Recognition of MLP-like protein 328 by a nanobody

Target, MLP-like protein 328 (MLP328) of Arabidopsis thaliana: MATSGTYVTEVPLKGSAEKHYKRWRSENHLFPDAIGHHIQGVTIHDGEWDSHGAIKIWNYTCDGKPEVFKERREIDDENMAVTFRGLEGHVMEQLKVYDVIFQFIQKSPDDIICKITMIWEKQNDDMPEPSNYMKFVKSLAADMDDHVLKA

Starting nanobody, numbered sequentially along the chain: AVQLQASGGGFVQPGGSLRLSCAASGFTFSDYAMGWFRQAPGKEREFVSAISWSGDSTYYADSVKGRFTISRDNSKNTVYLQMNSLRAEDTATYYCAADEYFTYSTPKEYDYWGQGTQVTVSS

Computed backbone of the complex, before any changes:
Amino acid sequence: MATSGTYVTEVPLKGSAEKHYKRWRSENHLFPDAIGHHIQGVTIHDGEWDSHGAIKIWNYTCDGKPEVFKERREIDDENMAVTFRGLEGHVMEQLKVYDVIFQFIQKSPDDIICKITMIWEKQNDDMPEPSNYMKFVKSLAADMDDHVLKA
Amino acid sequence: AVQLQASGGGFVQPGGSLRLSCAASGFTFSDYAMGWFRQAPGKEREFVSAISWSGDSTYYADSVKGRFTISRDNSKNTVYLQMNSLRAEDTATYYCAADEYFTYSTPKEYDYWGQGTQVTVSS
């Protein structure tokens, strides 16, 4: 039974990697209007919407249960990647390490991939692996697709 | 109906090689991520390797890195596992699995499973 690990997946998206990246990097205030059944609110705890090192609080529903999550983000514009480093929240009761990297990669003029990497470590051996959170973040990326790119 | 048919197993001496194949039908193969798992008697099914639907990303268990190579041929609806430098601990039934768009290291996440092919590494 693994106490830590890394999950990786790819989500096919349409349009521009730069526009998808900008949404995740800088425009989290648009998430409740776009995918409100998943994300009910995002607020700034420290910094700005577009700042490296900003701290944001997310109110979301996962598996039918409302949760809260506080993260510090790291911005990597060279690779169009943003990392959410878990600080506090419901997920941190299960995990002592929970870092999620969203990277947007242009594959062709109209096709992109969002590569999602989740680095995790359980609080203890009795905690479940975080596959439910991986499914949740994959669904966020997939459902945001229609709200970033309108052809 | 969805079918995943693994083949290419057999008996091999330590240090030998085998190439496993998993032929898929009943779904649009190019939309699916594919994985290989293995199970020895009395043990839990464990992750071996996975490949994204596009083939651009591949993943390996630490115990097989550098020895095994996963690949796919979407024109033949087939995923492969090239197994080199085989060891006794690689002895297991090898299963292929499929999931729409996603790769996982945990077997319960995959929607479809093959029946498996036996690999036995013994002198």
């Amino acid at each position: 039974m693994a106490t830590s690990g890394t999950y990786v997946t790819e989500v096919p998206l349409k349009g521009s990697a730069e526009k998808h990246y900008k949404r995740w990097r800088s425009e989290n205030h648009l998430f409740p209007d776009a995918i409100g059944h998943h994300i009910q609110g995002v607020t700034i705890h420290d910094g700005e919407w577009d700042s490296h090192g900003a701290i944001k609080i997310w109110n979301y529903t996962c598996d039918g249960k409302p949760e809260v999550f506080k993260e510090r983000r790291e911005i990597d514009d060279e690779n169009m990647a943003v990392t959410f480093r878990g600080l506090e929240g419901h997920v941190m009761e299960q995990l002592k390490v929970y870092d999620v990297i969203f990277q947007f990669i242009q594959k062709s003029p109209d096709d992109i991939i969002c590569k999602i990497t989740m680095i995790w470590e359980k609080q203890n051996d009795d905690m479940p692996e975080p596959s439910n959170y991986m499914k949740f973040v994959k669904s966020l990326a997939a459902d945001m697709d229609d709200h970033v790119l309108k052809a | 109906a969805v079918q995943l048919q693994a083949s290419g197993g057999g008996f091999v001496q330590p240090g030998g090689s085998l190439r496993l194949s998993c032929a898929a039908s009943g779904f649009t193969f190019s939309d699916y991520a594919m994985g290989w798992f293995r199970q020895a008697p009395g043990k839990e099914r464990e992750f071996v390797s996975a490949i994204s639907w596009s083939g651009d990303s591949t993943y390996y268990a630490d115990s097989v890195k550098g020895r095994f190579t996963i690949s796919r041929d979407n024109s033949k609806n087939t995923v492969y596992l090239q197994m080199n430098s085989l060891r006794a601990e690689d002895t297991a039934t090898y299963y292929c699995a499929a999931d729409e768009y996603f790769t996982y290291s945990t077997p319960k996440e995959y929607d479809y499973w093959g029946q498996g092919t036996q690999v036995t590494v013994s002198s």

All structures and outcomes described here are computed predictions, untested by experiment.

1. The edits Y59W in CDR2 and Y101W and F102I in CDR3 leave predicted binding as poor as before. Neither this variant nor the starting nanobody can be placed reliably on the target, so contacts offer no explanation. The starting nanobody remains the parent sequence.

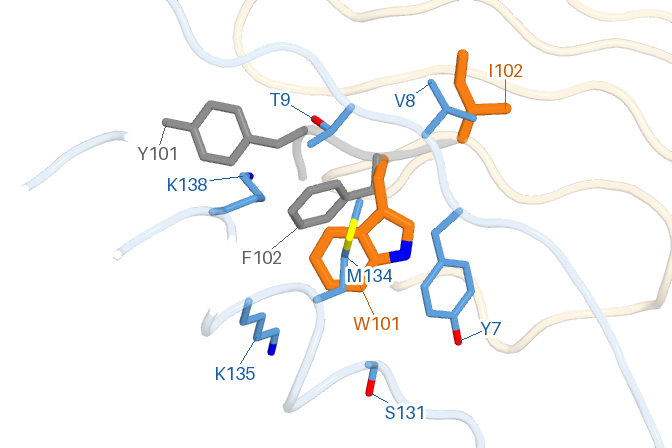
Y101W and F102I near target Tyr7, Met134 and Lys138, with the old binder laid onto the new pose (old side chains gray, new ones orange, target residues blue). Here and below, any dashes link polar atoms that lie close in one sampled model; a bond that most other predictions lack is treated as absent in the text.

2. The predicted effect of F102I with T106S on binding is favorable. In CDR3, an aromatic ring gives way to a branched aliphatic chain, and a threonine loses its methyl group. The binding mode is still uncertain, so the gain cannot be traced to a contact. Both edits enter the parent sequence.

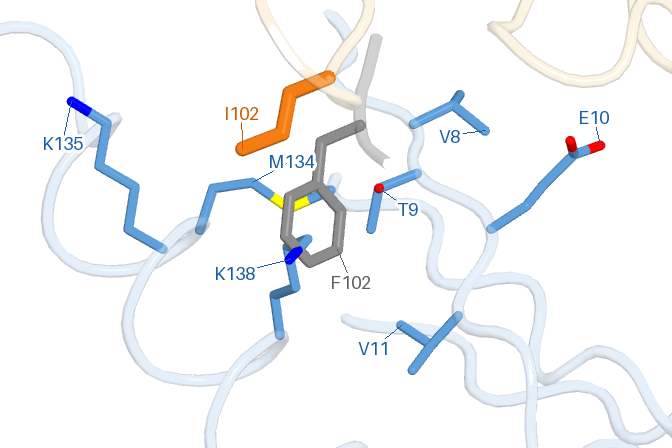
F102I beside target Val8, Thr9, Met134 and Lys138.

3. T103V is predicted to be strongly favorable for binding. A well-defined complex now appears, in which binder Val103 rests against target Val8 and their backbones share a hydrogen bond. Valine resembles threonine in shape but has a methyl in place of the hydroxyl, which probably suits this nonpolar neighbor on the target strand. The edit is carried forward.

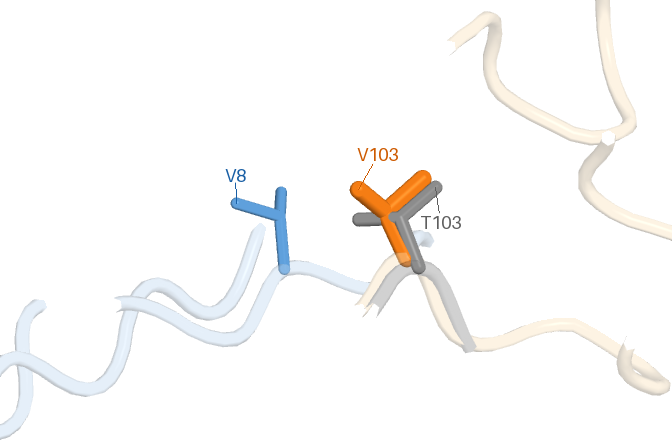
T103V beside target Val8.

4. Together, Y101L, V103T and S106T push predicted binding sharply downward. In the parent sequence, Tyr101 makes a backbone hydrogen bond to target Thr9 and leans on target Lys138, Val103 pairs with target Val8, and Ser106 hydrogen-bonds to target Glu129. The variant has no dependable placement and is discarded. Undoing the previous gain at position 103 is a likely cause, though the other edits may contribute.

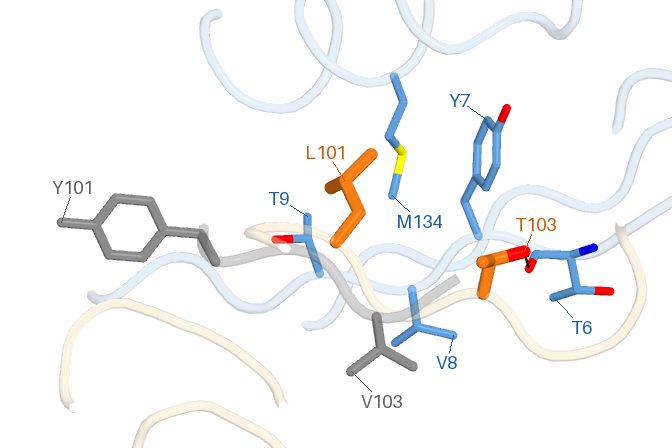
Y101L and V103T near target Tyr7, Val8 and Thr9, with the old binder laid onto the new pose.

5. Modelled binding by the V103R, Y104L variant trails far behind that of the parent sequence. The nanobody shifts: Arg103 lies on target Tyr7 instead of Val8, and Leu104 pairs with target Thr6, whereas Tyr104 lay against target Tyr7. Binder Glu100 gains a salt bridge to target Lys138, but this apparently cannot offset the displacement, which also parts binder Ile102 from target Met134. Neither edit is kept.

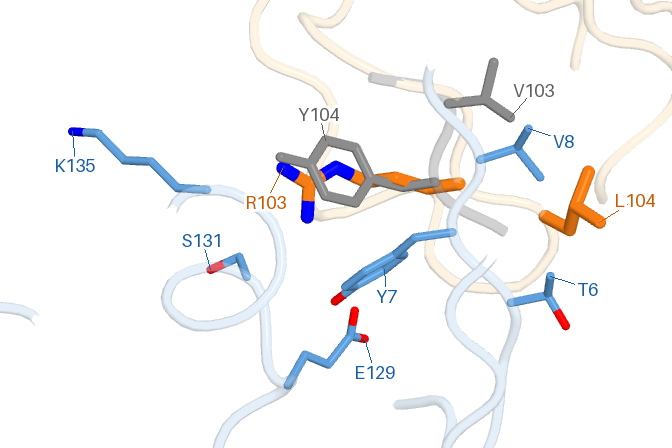
V103R and Y104L near target Thr6, Tyr7, Val8 and Glu129.

6. The combination Y101W, V103T and S106L greatly impairs predicted binding. In an altered pose, binder Trp101 spreads across the target's strand (Tyr7, Thr9) and helix (Ser131, Met134, Lys135, Lys138). However, binder Thr103 moves to target Tyr7, and binder Leu106, having no hydroxyl, loses the hydrogen bond to target Glu129. Broad contact by one residue seems a poor exchange, and the parent sequence stands.

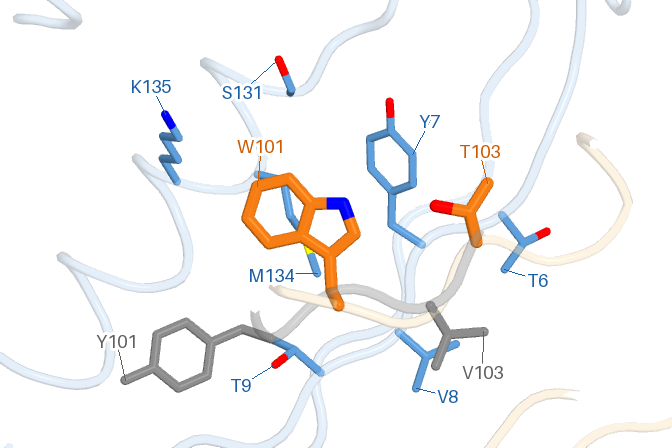
Y101W and V103T near target Tyr7, Val8 and Met134, with the old binder superposed on the new pose.

7. The computed effect of D31E, S57T and V103R on binding is severely detrimental, and no reliable complex emerges. In the parent sequence, Asp31 of CDR1 has no lasting partner, while Ser57 of CDR2 hydrogen-bonds to target Glu10. Replacing the compact Val103 with a long, charged arginine is a plausible cause, but it is not isolated here. The edits are dropped.

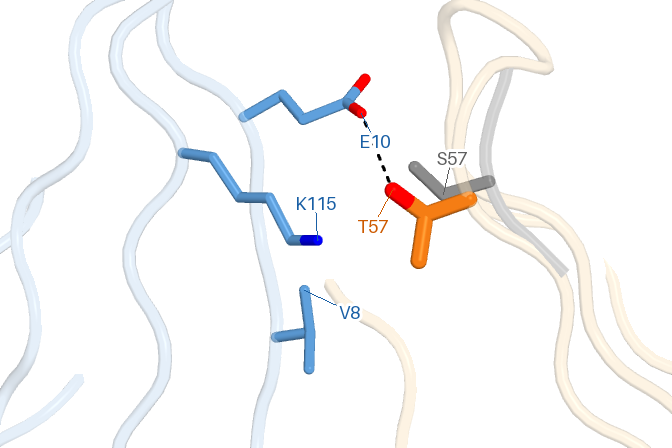
S57T near target Val8, Glu10 and Lys115.

8. Y101W with V103T is predicted to be highly unfavorable for binding. The loop slips much as in variant 6, even with Ser106 intact. Binder Ile102 takes over the backbone pairing with target Val8 and leaves target Met134 and Lys138, while binder Thr103 moves to target Tyr7. Read alongside variant 3, this suggests that valine helps hold the loop in register with the strand. The parent sequence is unchanged.

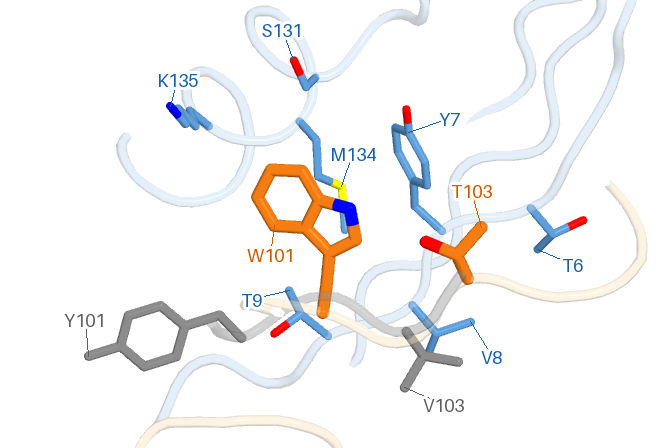
Y101W and V103T near target Thr6, Tyr7, Val8 and Met134, with the old binder laid onto the new pose.

9. Y101W and E109Q push predicted binding upward. Binder Trp101 keeps the tyrosine's contacts with target Thr9 and Lys138, so tryptophan is tolerated here alongside Val103. Binder Glu109 had placed a negative charge near target Glu129. Neutral Gln109 hydrogen-bonds to that residue, retains the bond to target Ser131 and meets target Tyr7. Relief of repulsion is a reasonable explanation, although the edits are not tested separately. Both join the parent sequence.

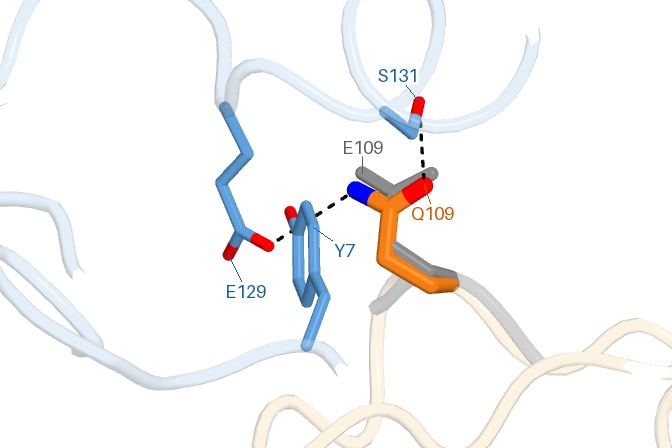
E109Q beside target Tyr7, Glu129 and Ser131.

10. Expected binding by the S57T variant falls short of that of the parent sequence. Binder Thr57 preserves the hydrogen bond to target Glu10 and also touches target Lys115, while binder Tyr59 trades target Val8 for Thr6. The extra methyl may disturb the fit of CDR2, but the contacts do not clearly explain the loss. Ser57 stays.

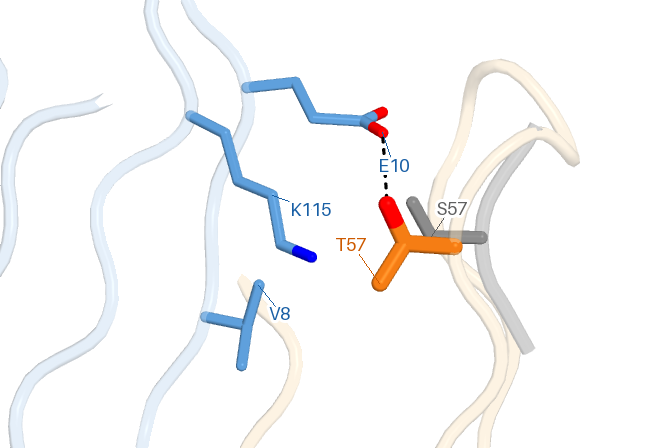
S57T beside target Val8, Glu10 and Lys115.

11. K108D hardly moves predicted binding. Binder Lys108 only grazes target Glu129, and Asp108 brings a like charge close to it. The small effect of reversing the charge suggests a peripheral position, perhaps screened by solvent. The parent sequence keeps lysine.

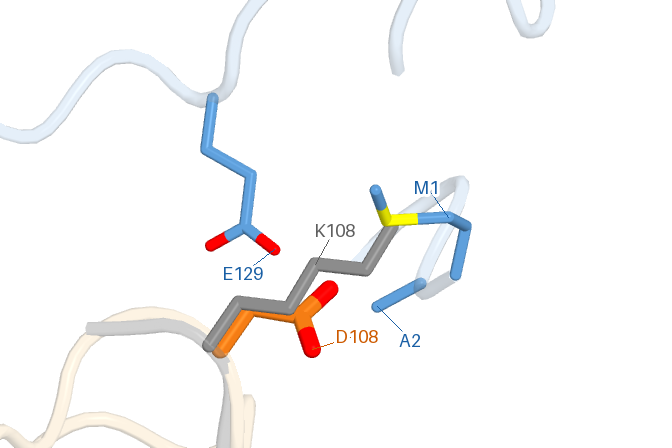
K108D near target Met1, Ala2 and Glu129.

12. The predicted effect of Y104L with K108D on binding is strongly detrimental. Binder Leu104 pairs with target Thr6 instead of lying on Tyr7, and binder Asp108 reaches target Met1. As the nanobody moves, its Trp53 leaves target Ile113 and its Ile102 leaves target Met134. Since K108D alone is about neutral, Y104L is the probable cause, perhaps because leucine cannot reproduce the contact between aromatic rings. The variant is set aside.

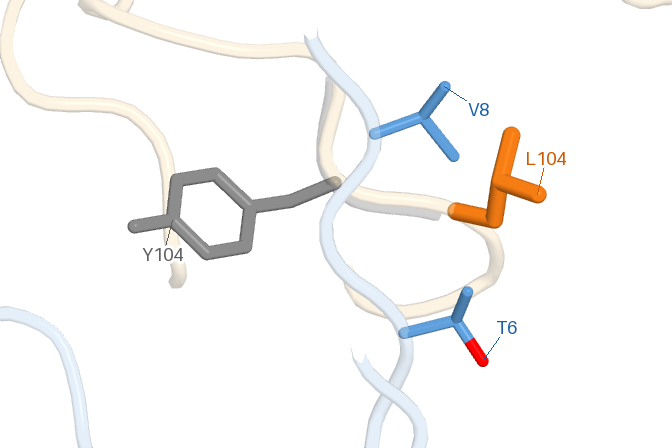
Y104L near target Thr6 and Val8, with the old binder superposed on the new pose.

13. V103R with Y104L, now in the parent sequence bearing Trp101 and Gln109, is predicted to be unfavorable for binding. Binder Arg103 forms a salt bridge with target Glu129 and hydrogen bonds to target Tyr7 and Ser131, which may explain why the loss is milder than in variant 5. Yet it gives up the pairing with target Val8, and binder Leu104 displaces Ser105 as the backbone partner of target Thr6. Neither edit is retained.

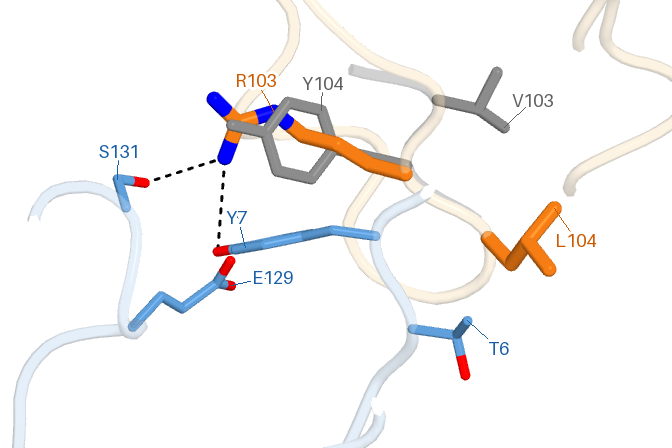
V103R and Y104L near target Thr6, Tyr7, Glu129 and Ser131, with the old binder laid onto the new pose.

14. V103T and S106T push modelled binding steeply downward. Binder Thr103 again slides from target Val8 to Tyr7, and binder Thr106 merely brushes target Glu129, where serine made a hydrogen bond. Binder Ile102 also loses target Met134. Even these small changes appear enough to unseat the loop, and the parent sequence is retained.

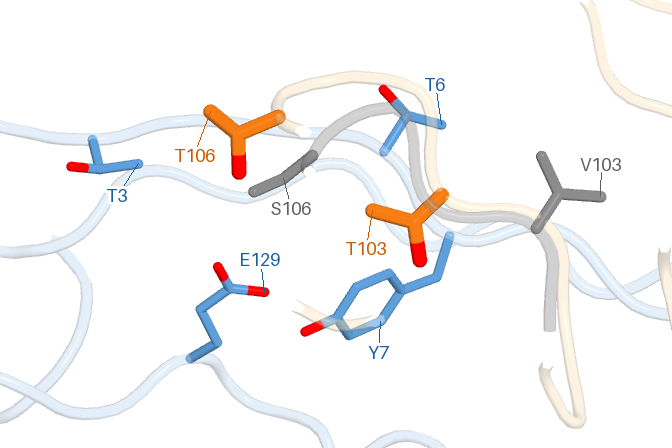
V103T and S106T near target Thr3, Thr6, Tyr7 and Glu129, with the old binder superposed on the new pose.

The best design is variant 9, which carries Y101W, F102I, T103V, T106S and E109Q. It has a confidently modelled interface and is predicted to bind far better than the starting nanobody.

Final sequence: AVQLQASGGGFVQPGGSLRLSCAASGFTFSDYAMGWFRQAPGKEREFVSAISWSGDSTYYADSVKGRFTISRDNSKNTVYLQMNSLRAEDTATYYCAADEWIVYSSPKQYDYWGQGTQVTVSS

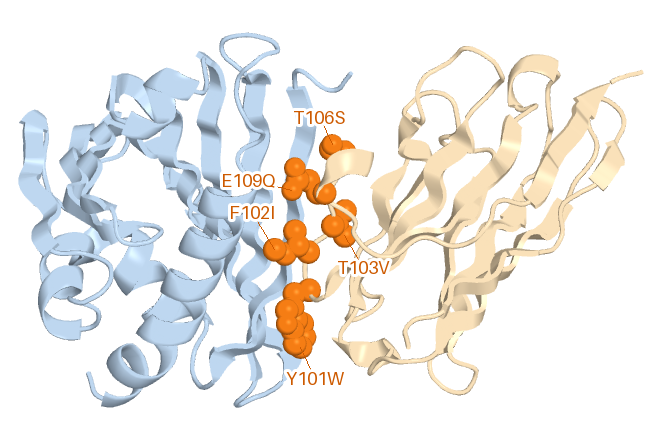
The whole final complex, with the target pale blue, the binder pale orange and side chains that differ from the start as orange spheres.

The predictions favor a CDR3 held in register along the target strand, with backbone hydrogen bonds from binder Trp101, Val103 and Ser105 to target Thr9, Val8 and Thr6, respectively. The clearest preferences are a small, nonpolar valine at binder position 103 and an aromatic tyrosine at 104, against target Tyr7. With less certainty, they favor an aromatic residue at 101 and isoleucine at 102 against the target helix bearing Met134 and Lys138, and neutral hydrogen-bond donors at 106 and 109 facing target Glu129.

In CDR2, the favored design sets the small hydroxyl side chains of Ser52, Ser54 and Ser57 around target Glu10, Trp53 against target Pro12 and Ile113, Tyr59 against target Val8, and Asp56 opposite target Lys107. The predictions disfavor threonine or arginine at binder position 103, leucine at 104, threonine at 57, and extra contacts gained at the price of shifting CDR3 along the strand.